Researcher: The target is mitochondrial glutaredoxin-2 from Brachycera: MGSVVSQLPKASIVDMSSPQAVFVQNTLKQHKVVIFSKSSCPYCSMAKDQFKKLNVPYHVVELDQRNDCSDIQNVLGEMTGARTVPRCFIDGTFIGGGTDVKKMYETGALQKYFN

The starting minibinder is: NPPPPGSPEWIRQKRRLLRRLQRYLRYLRRRLRRLYRQKRRQERAGEPSWEVEESILEVKDQIEYTQMKIRYVRRQLN

The predicted pose of the binder on its target:
Amino acid sequence: MGSVVSQLPKASIVDMSSPQAVFVQNTLKQHKVVIFSKSSCPYCSMAKDQFKKLNVPYHVVELDQRNDCSDIQNVLGEMTGARTVPRCFIDGTFIGGGTDVKKMYETGALQKYFN
Amino acid sequence: NPPPPGSPEWIRQKRRLLRRLQRYLRYLRRRLRRLYRQKRRQERAGEPSWEVEESILEVKDQIEYTQMKIRYVRRQLN
């Protein structure tokens, strides 16, 4: 969901220099497609399925398998406007949640990132 | 050049920020009500509601996060 959250008044409660913020930023630099996910989330599965259908690599960070899950979600909230999963990125840019990625596939927009 | 914490200008800036956050919270609550109405319409029509359901989850989180920011700003004004 590309939103107007950049117009939200800045009252940051998240340390964007934290190890978790650095981890998120580095992960986005290292992989073209990154999905921040929880393993039992149906919207996360929906997002993964679109990249599977394209037969393209996608990197998954399963937040529910980490001790710092809440800290990473707070970083993602500050970056994207919501702490919910999935948070999907291509080329370091936030592209949306599960249904956003599915809609991009259905319209042909997602495919354009890979060719 | 942020004003010193506790100064009259710092307090005015924080109060202005607080009012903007409260206005944004009201907007989010209205949007949440609209999303629930849309979900009910889609369900009655037998239409898929996956997109609106994900939006509801996201807006609920935005409300919670905005409330956290409001509490933080209020604490700064103590």
């Amino acid at each position: 969901m590309g939103s107007v959250v950049s117009q939200l008044p800045k009252a940051s409660i998240v340390d964007m220099s934290s190890p978790q913020a650095v981890f998120v930023q580095n992960t986005l630099k290292q992989h073209k497609v990154v999905i921040f996910s929880k393993s039992s989330c149906p919207y996360c599965s929906m997002a993964k399925d679109q990249f599977k259908k394209l037969n393209v690599p996608y990197h998954v960070v399963e937040l529910d398998q980490r001790n710092d899950c809440s800290d990473i979600q707070n970083v993602l909230g500050e970056m994207t406007g919501a702490r919910t999963v999935p948070r999907c990125f291509i080329d370091g840019t936030f592209i949306g949640g599960g249904t956003d990625v599915k809609k991009m596939y259905e319209t042909g927009a997602l495919q354009k990132y890979f060719n | 050049n942020p004003p010193p914490p506790g100064s009259p200008e710092w307090i005015r800036q924080k109060r202005r920020l607080l009012r903007r956050l409260q206005r944004y919270l009201r907007y989010l609550r209205r949007r949440l009500r609209r999303l629930y109405r849309q979900k009910r319409r889609q369900e009655r029509a037998g239409e898929p509601s996956w997109e609106v359901e994900e939006s509801i989850l996201e807006v609920k989180d935005q409300i919670e996060y905005t409330q956290m920011k409001i509490r933080y700003v209020r604490r700064q004004l103590n």

Modeller: All structures and binding effects discussed here are inferred by computation, not observed.

Researcher: Tyr65, on the binder's second helix, rests against target Ile13 and Arg83 and hydrogen-bonds to Glu78. Is the binder predicted to improve with Y65Q?

Modeller: It appears not; predicted binding worsens greatly, and no reliable bound arrangement emerges. Glutamine can form hydrogen bonds but probably offers too little nonpolar surface here. The starting design remains the current lead.

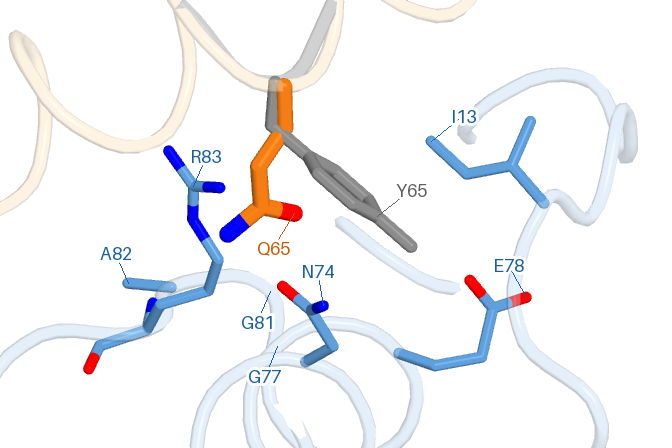
Y65Q overlaid on the starting pose near target Ile13, Glu78 and Arg83, with the old side chain gray, the new one orange and target residues blue. Dashes in these pictures mark polar contacts in a single prediction; the text follows the consensus of the predictions, so the two can differ.

Researcher: Classify the predicted effect of Y65M, at that same tyrosine, as increased, decreased or unchanged binding.

Modeller: Increased, so this variant becomes the current lead. Met65 lies against target Gly77, Gly81, Ala82 and Arg83, while binder Leu17 gains contact with target Lys10, and binder Glu58 with target Thr84. A flexible, nonpolar chain seems to suit this patch of small residues, and the bond to Glu78 appears dispensable.

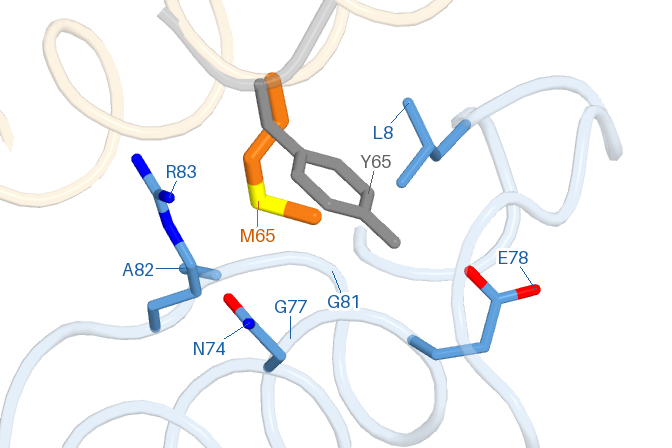
Y65M beside target Gly77, Gly81, Ala82 and Arg83.

Researcher: Tyr24, on the binder's first helix, sits against target Leu8 and Pro9. How would Y24F change modelled engagement?

Modeller: It leaves predicted engagement about the same, so the current lead stays. Phe24 keeps those contacts and also touches target Gln7, suggesting the hydroxyl adds little in this design.

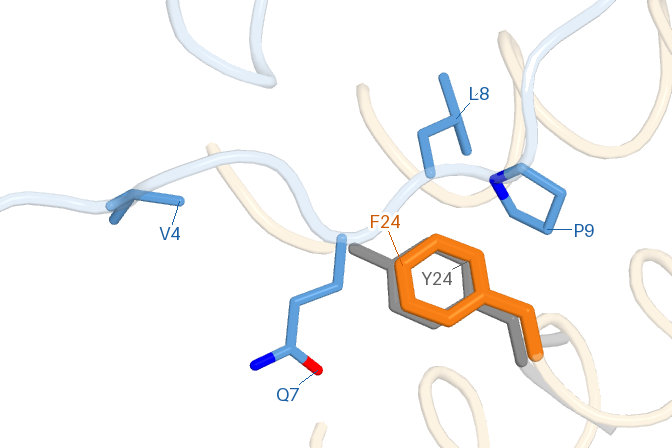
Y24F near target Gln7, Leu8 and Pro9.

Researcher: Binder Met68 only grazes target Ile13 and Arg83. Tell me whether the M68Q variant gains or loses predicted affinity.

Modeller: Neither; computed affinity is essentially unchanged, and the edit is not kept. Gln68 is just as peripheral, which probably explains the tolerance. Binder Leu17 loses contact with target Lys10 and Ala11 at no evident cost.

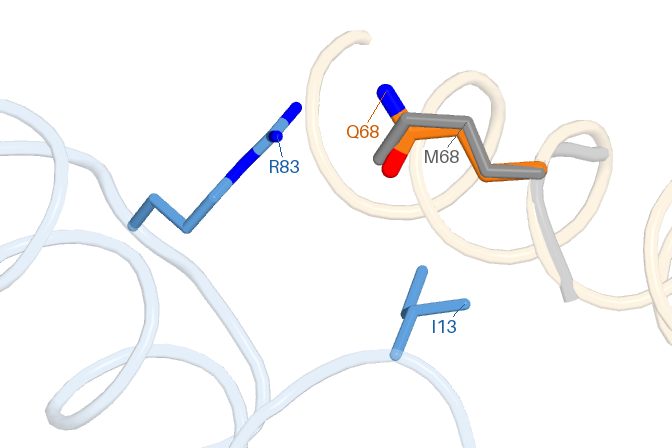
M68Q near target Ile13 and Arg83.

Researcher: Glu64, in the binder's second helix, forms a salt bridge with target Arg83. Does E64P improve the binder?

Modeller: It appears not; predicted binding is far worse, with no convincing complex. Proline removes the charge and, lacking a backbone amide hydrogen, tends to disrupt helices. Either could be responsible, and the edit is dropped.

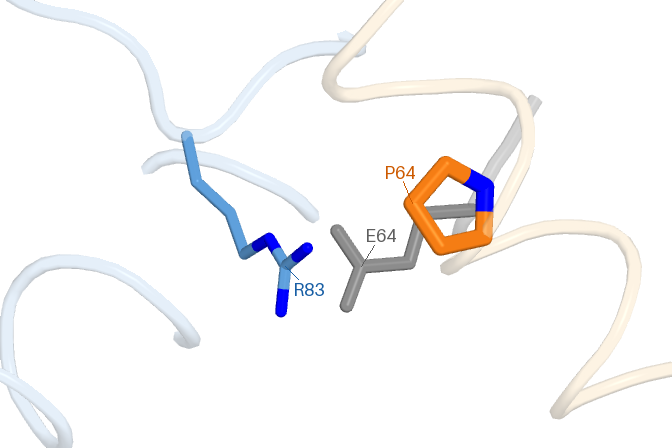
E64P overlaid on the current lead's pose beside target Arg83.

Researcher: Binder Lys69 touches target Ala11 and forms a salt bridge with Glu78. Would you classify binding with K69F as increased, decreased or unchanged?

Modeller: Greatly decreased in the prediction, which finds no dependable placement for the binder. Phenylalanine cannot pair with the target's glutamate, and its ring may also fit poorly. Lys69 stays.

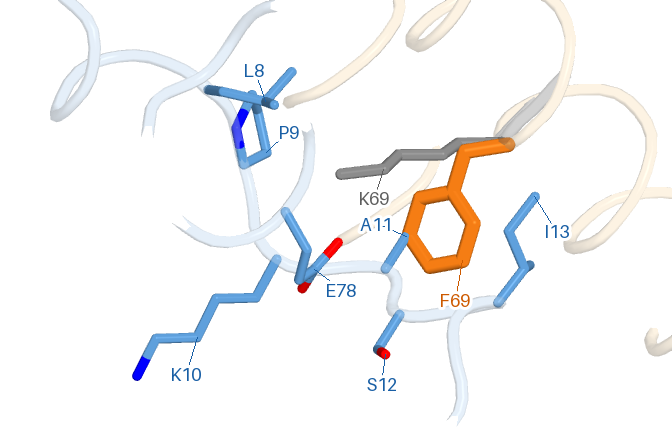
K69F overlaid on the current lead's pose near target Leu8, Ala11 and Glu78.

Researcher: Binder Asp61 contacts Arg83 and Thr84 in a target loop, engaging Arg83 through both a salt bridge and a hydrogen bond to its backbone. How would D61M change engagement?

Modeller: It is predicted to weaken engagement severely, leaving the bound arrangement uncertain. Methionine cannot reproduce those polar interactions, which probably anchor the loop. Asp61 stays.

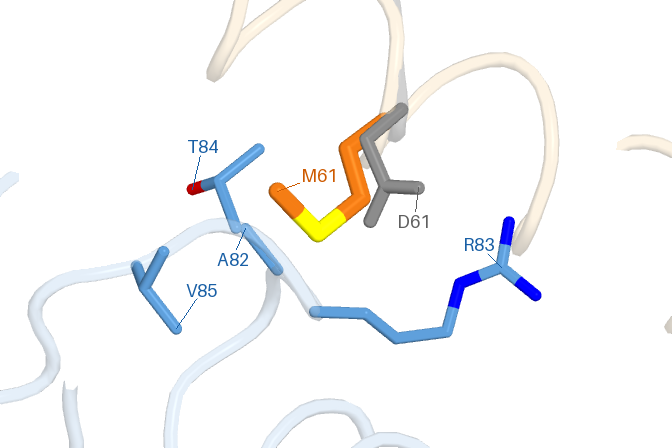
D61M overlaid on the current lead's pose beside target Ala82, Arg83 and Thr84.

Researcher: Binder Glu51 touches Thr99 and forms a salt bridge with Lys103, both on a target helix. Does the E51N variant gain or lose affinity?

Modeller: Neither; predicted affinity holds about steady, and the current lead stands. Asn51 still touches Thr99, but the salt bridge goes, as does binder Leu17's contact with target Lys10. That charge pair seems to contribute little.

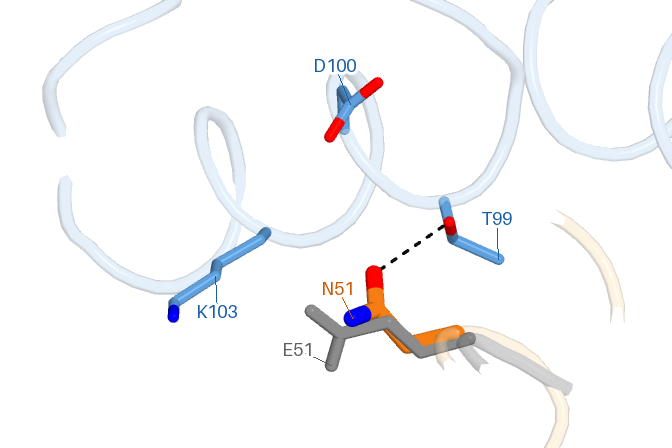
E51N near target Thr99, Asp100 and Lys103.

Researcher: Binder Glu54 lies against target Tyr43, Gly97 and Thr99. It hydrogen-bonds to the backbone of Gly98 and Thr99 and to Thr99's side chain, and shares a backbone-mediated bond with Tyr43. Is the binder improved by E54T?

Modeller: It appears not; modelled binding worsens sharply, so Glu54 stays. Thr54 only touches Thr99. Binder Trp50 also loses its hydrogen bond with target Tyr43, and binder Leu17 its contact with target Lys10. Threonine probably lacks the reach and charge to engage the backbone amides at the start of that target helix.

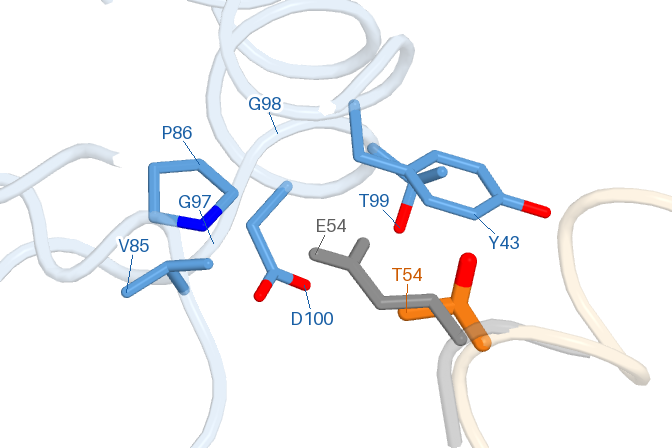
E54T near target Tyr43, Gly97, Gly98 and Thr99.

Researcher: Return to binder Asp61, which holds target Arg83 and touches Thr84. Classify the predicted effect of D61N on binding.

Modeller: Decreased, by a wide margin, and no trustworthy complex emerges. Asparagine is nearly the same shape and still polar, so together with D61M this points to a need for the negatively charged carboxylate. The edit is discarded.

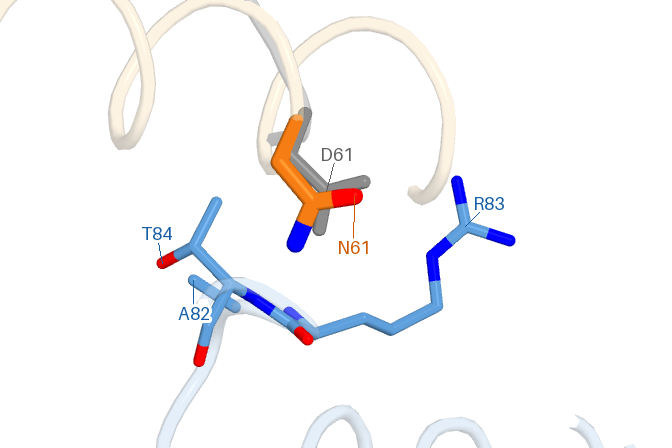
D61N overlaid on the current lead's pose beside target Ala82, Arg83 and Thr84.

Researcher: How would E51F change engagement, replacing the binder glutamate that meets target Thr99 and Lys103?

Modeller: It leaves computed engagement roughly unchanged and is not carried forward. As with E51N, the Thr99 contact survives while the salt bridge and binder Leu17's contact with target Lys10 disappear. Since both a small amide and a large ring are tolerated, this position seems undemanding.

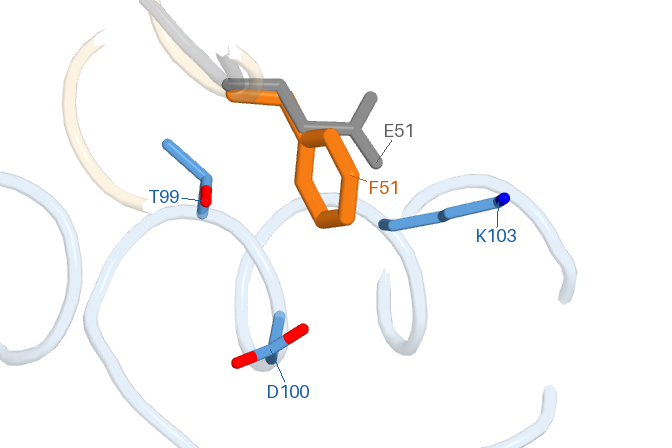
E51F near target Thr99, Asp100 and Lys103.

Researcher: Binder Lys69 still meets target Ala11 and Glu78. Tell me whether the K69L variant gains or loses affinity.

Modeller: It loses a great deal of predicted affinity, so the current lead stays. Leu69 touches Ala11, but the salt bridge is gone and the binder shifts. Its Met65 leaves target Gly77 and Gly81, and its Leu17 leaves target Lys10. The lysine's charge may help position this end of the helix.

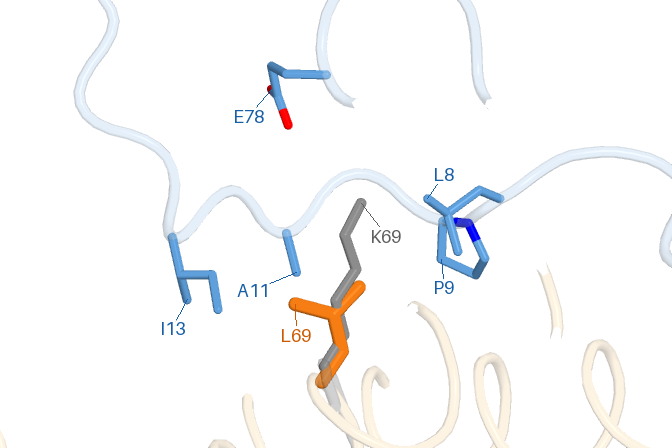
K69L near target Leu8, Ala11 and Glu78.

Researcher: Consider binder Glu54 again, with its hydrogen bonds around target Tyr43, Gly98 and Thr99. Does E54F make a better binder?

Modeller: It appears not; predicted binding worsens, though less than with threonine, and the edit is dropped. Phe54 lies against target Tyr43, Val85, Pro86 and Gly97, and binder Glu58 gains a hydrogen bond to target Thr84. The new contacts may partly offset the lost hydrogen bonds.

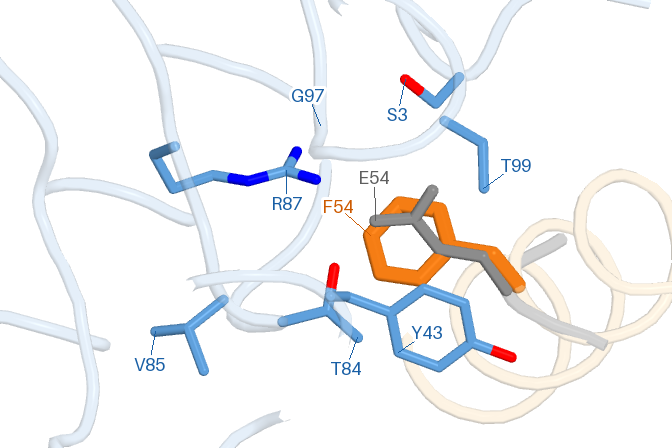
E54F among target Tyr43, Val85, Gly97 and Thr99.

Researcher: Binder Glu53 just brushes target Tyr43. Classify binding with E53M as increased, decreased or unchanged.

Modeller: About unchanged in the prediction, so Glu53 stays. Met53 makes equally little contact, and the position is probably too marginal for this change of chemistry to matter.

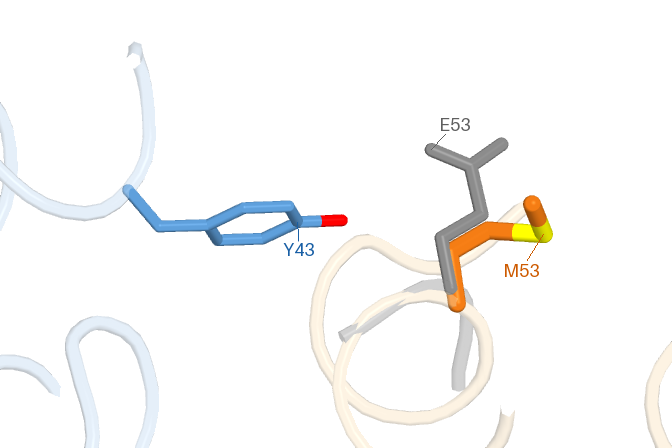
E53M near target Tyr43.

Researcher: Leu21, on the binder's first helix, rests on target Pro9. How would L21Y change engagement?

Modeller: It leaves modelled engagement much as it was and is not adopted. Tyr21 touches target Ala11 and hydrogen-bonds to its backbone, but both it and binder Tyr24 come away from target Pro9. Gains and losses may cancel along this loop.

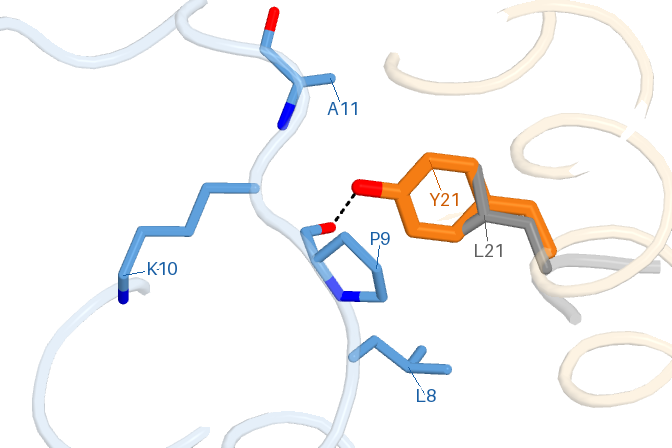
L21Y beside target Pro9, Lys10 and Ala11.

Researcher: Does the E54M variant gain or lose affinity when methionine replaces the binder glutamate bonded to target Gly98 and Thr99?

Modeller: It loses predicted affinity heavily, so Glu54 stays. Met54 touches target Tyr43 and Thr99 without hydrogen bonding. Binder Glu51 switches from target Lys103 to Lys102, binder Trp50 leaves target Pro42, and binder Glu58 leaves target Thr84. Methionine has the reach that threonine lacks, so the carboxylate is probably what all these replacements miss.

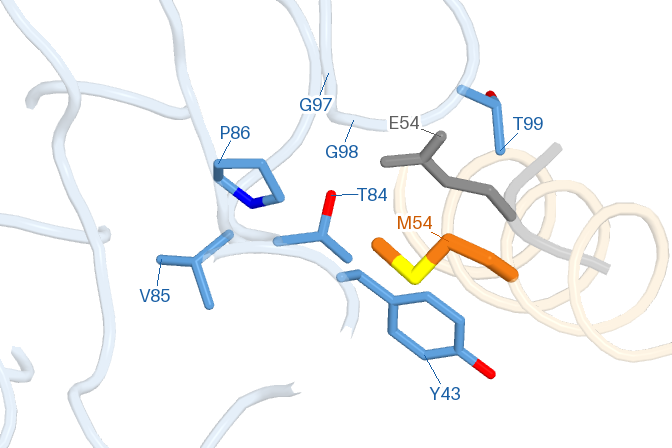
E54M near target Tyr43, Gly98 and Thr99.

Researcher: Is the binder improved by K69M, at the lysine that contacts target Ala11 and Glu78?

Modeller: It appears not; computed binding is far worse, and Lys69 stays. Met69 only skims target Leu8, while binder Leu17, Tyr24 and Met65 lose contact with target Lys10, Pro9 and Gly81, respectively. Methionine resembles lysine in shape, so this result, like K69F and K69L, suggests the positive charge matters.

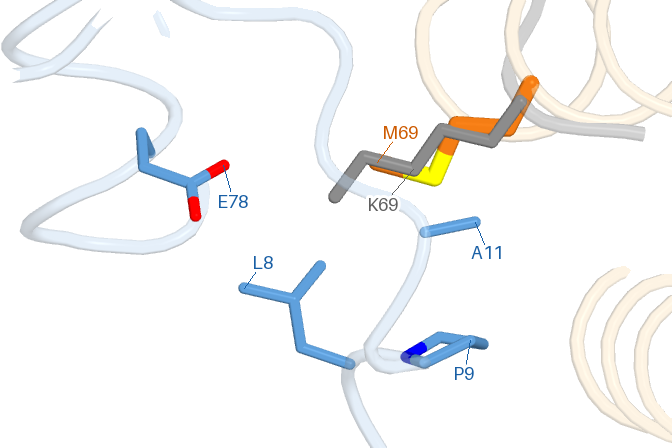
K69M near target Leu8, Ala11 and Glu78.

Researcher: Binder Glu58 touches target Thr84 and forms a salt bridge with Arg87, close to the negatively charged Asp100. Classify the predicted effect of E58I on binding.

Modeller: Increased, making this variant the current lead. Ile58 keeps the Thr84 contact, though binder Leu17 loses target Lys10. Relieving the repulsion from Asp100 and placing a nonpolar group against Thr84 may outweigh the lost salt bridge.

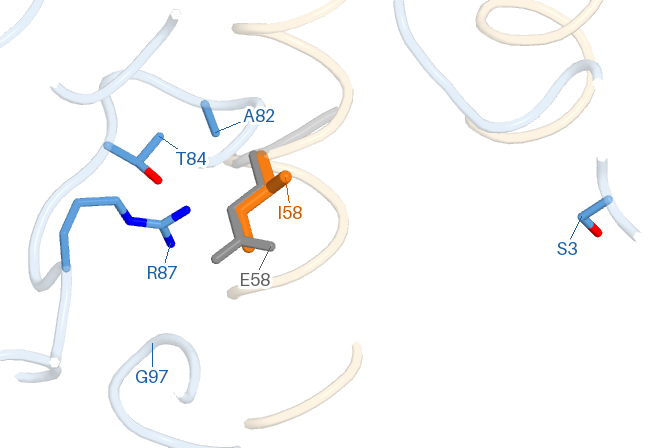
E58I near target Ala82, Thr84 and Arg87.

Researcher: Which design is best overall?

Modeller: The one carrying Y65M+E58I, which has a confidently modelled interface and is predicted to bind far better than the start. Its sequence is: NPPPPGSPEWIRQKRRLLRRLQRYLRYLRRRLRRLYRQKRRQERAGEPSWEVEESILIVKDQIEMTQMKIRYVRRQLN

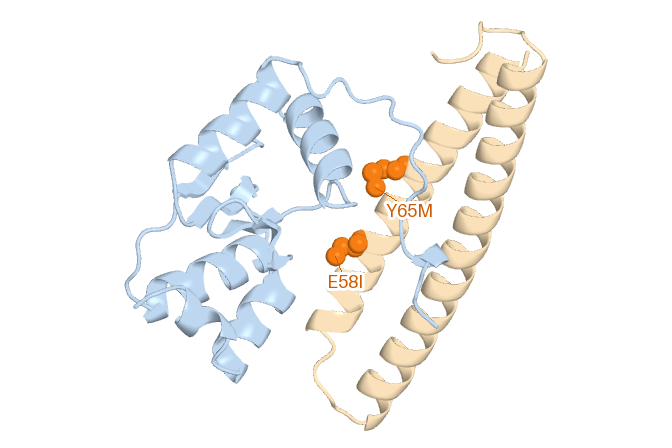
The final complex, with the target pale blue, the binder pale orange and the side chains that differ from the start as orange spheres.

Researcher: What does this target want from a binder?

Modeller: The predictions favor carboxylates at binder positions 54 and 61: glutamate against the backbone of target Gly98 and Thr99, and aspartate against target Arg83. They also favor lysine at binder position 69, although its salt bridge with target Glu78 is absent from the final model, so that explanation remains tentative.

Nonpolar side chains are preferred at binder positions 58 and 65: isoleucine on target Thr84, and methionine across target Gly77 and Gly81 to Arg83. Binder Trp50 and Leu57 cover target Tyr43, though neither is varied here, and the first helix lines the stretch around target Pro9. Binder positions 21, 24, 51, 53 and 68 tolerate the edits tried, without predicted gain.

In the binder, the predictions argue against removing the charge at 54, 61 or 69, placing glutamine at 65 or proline at 64, and keeping an acidic residue at 58 near target Asp100.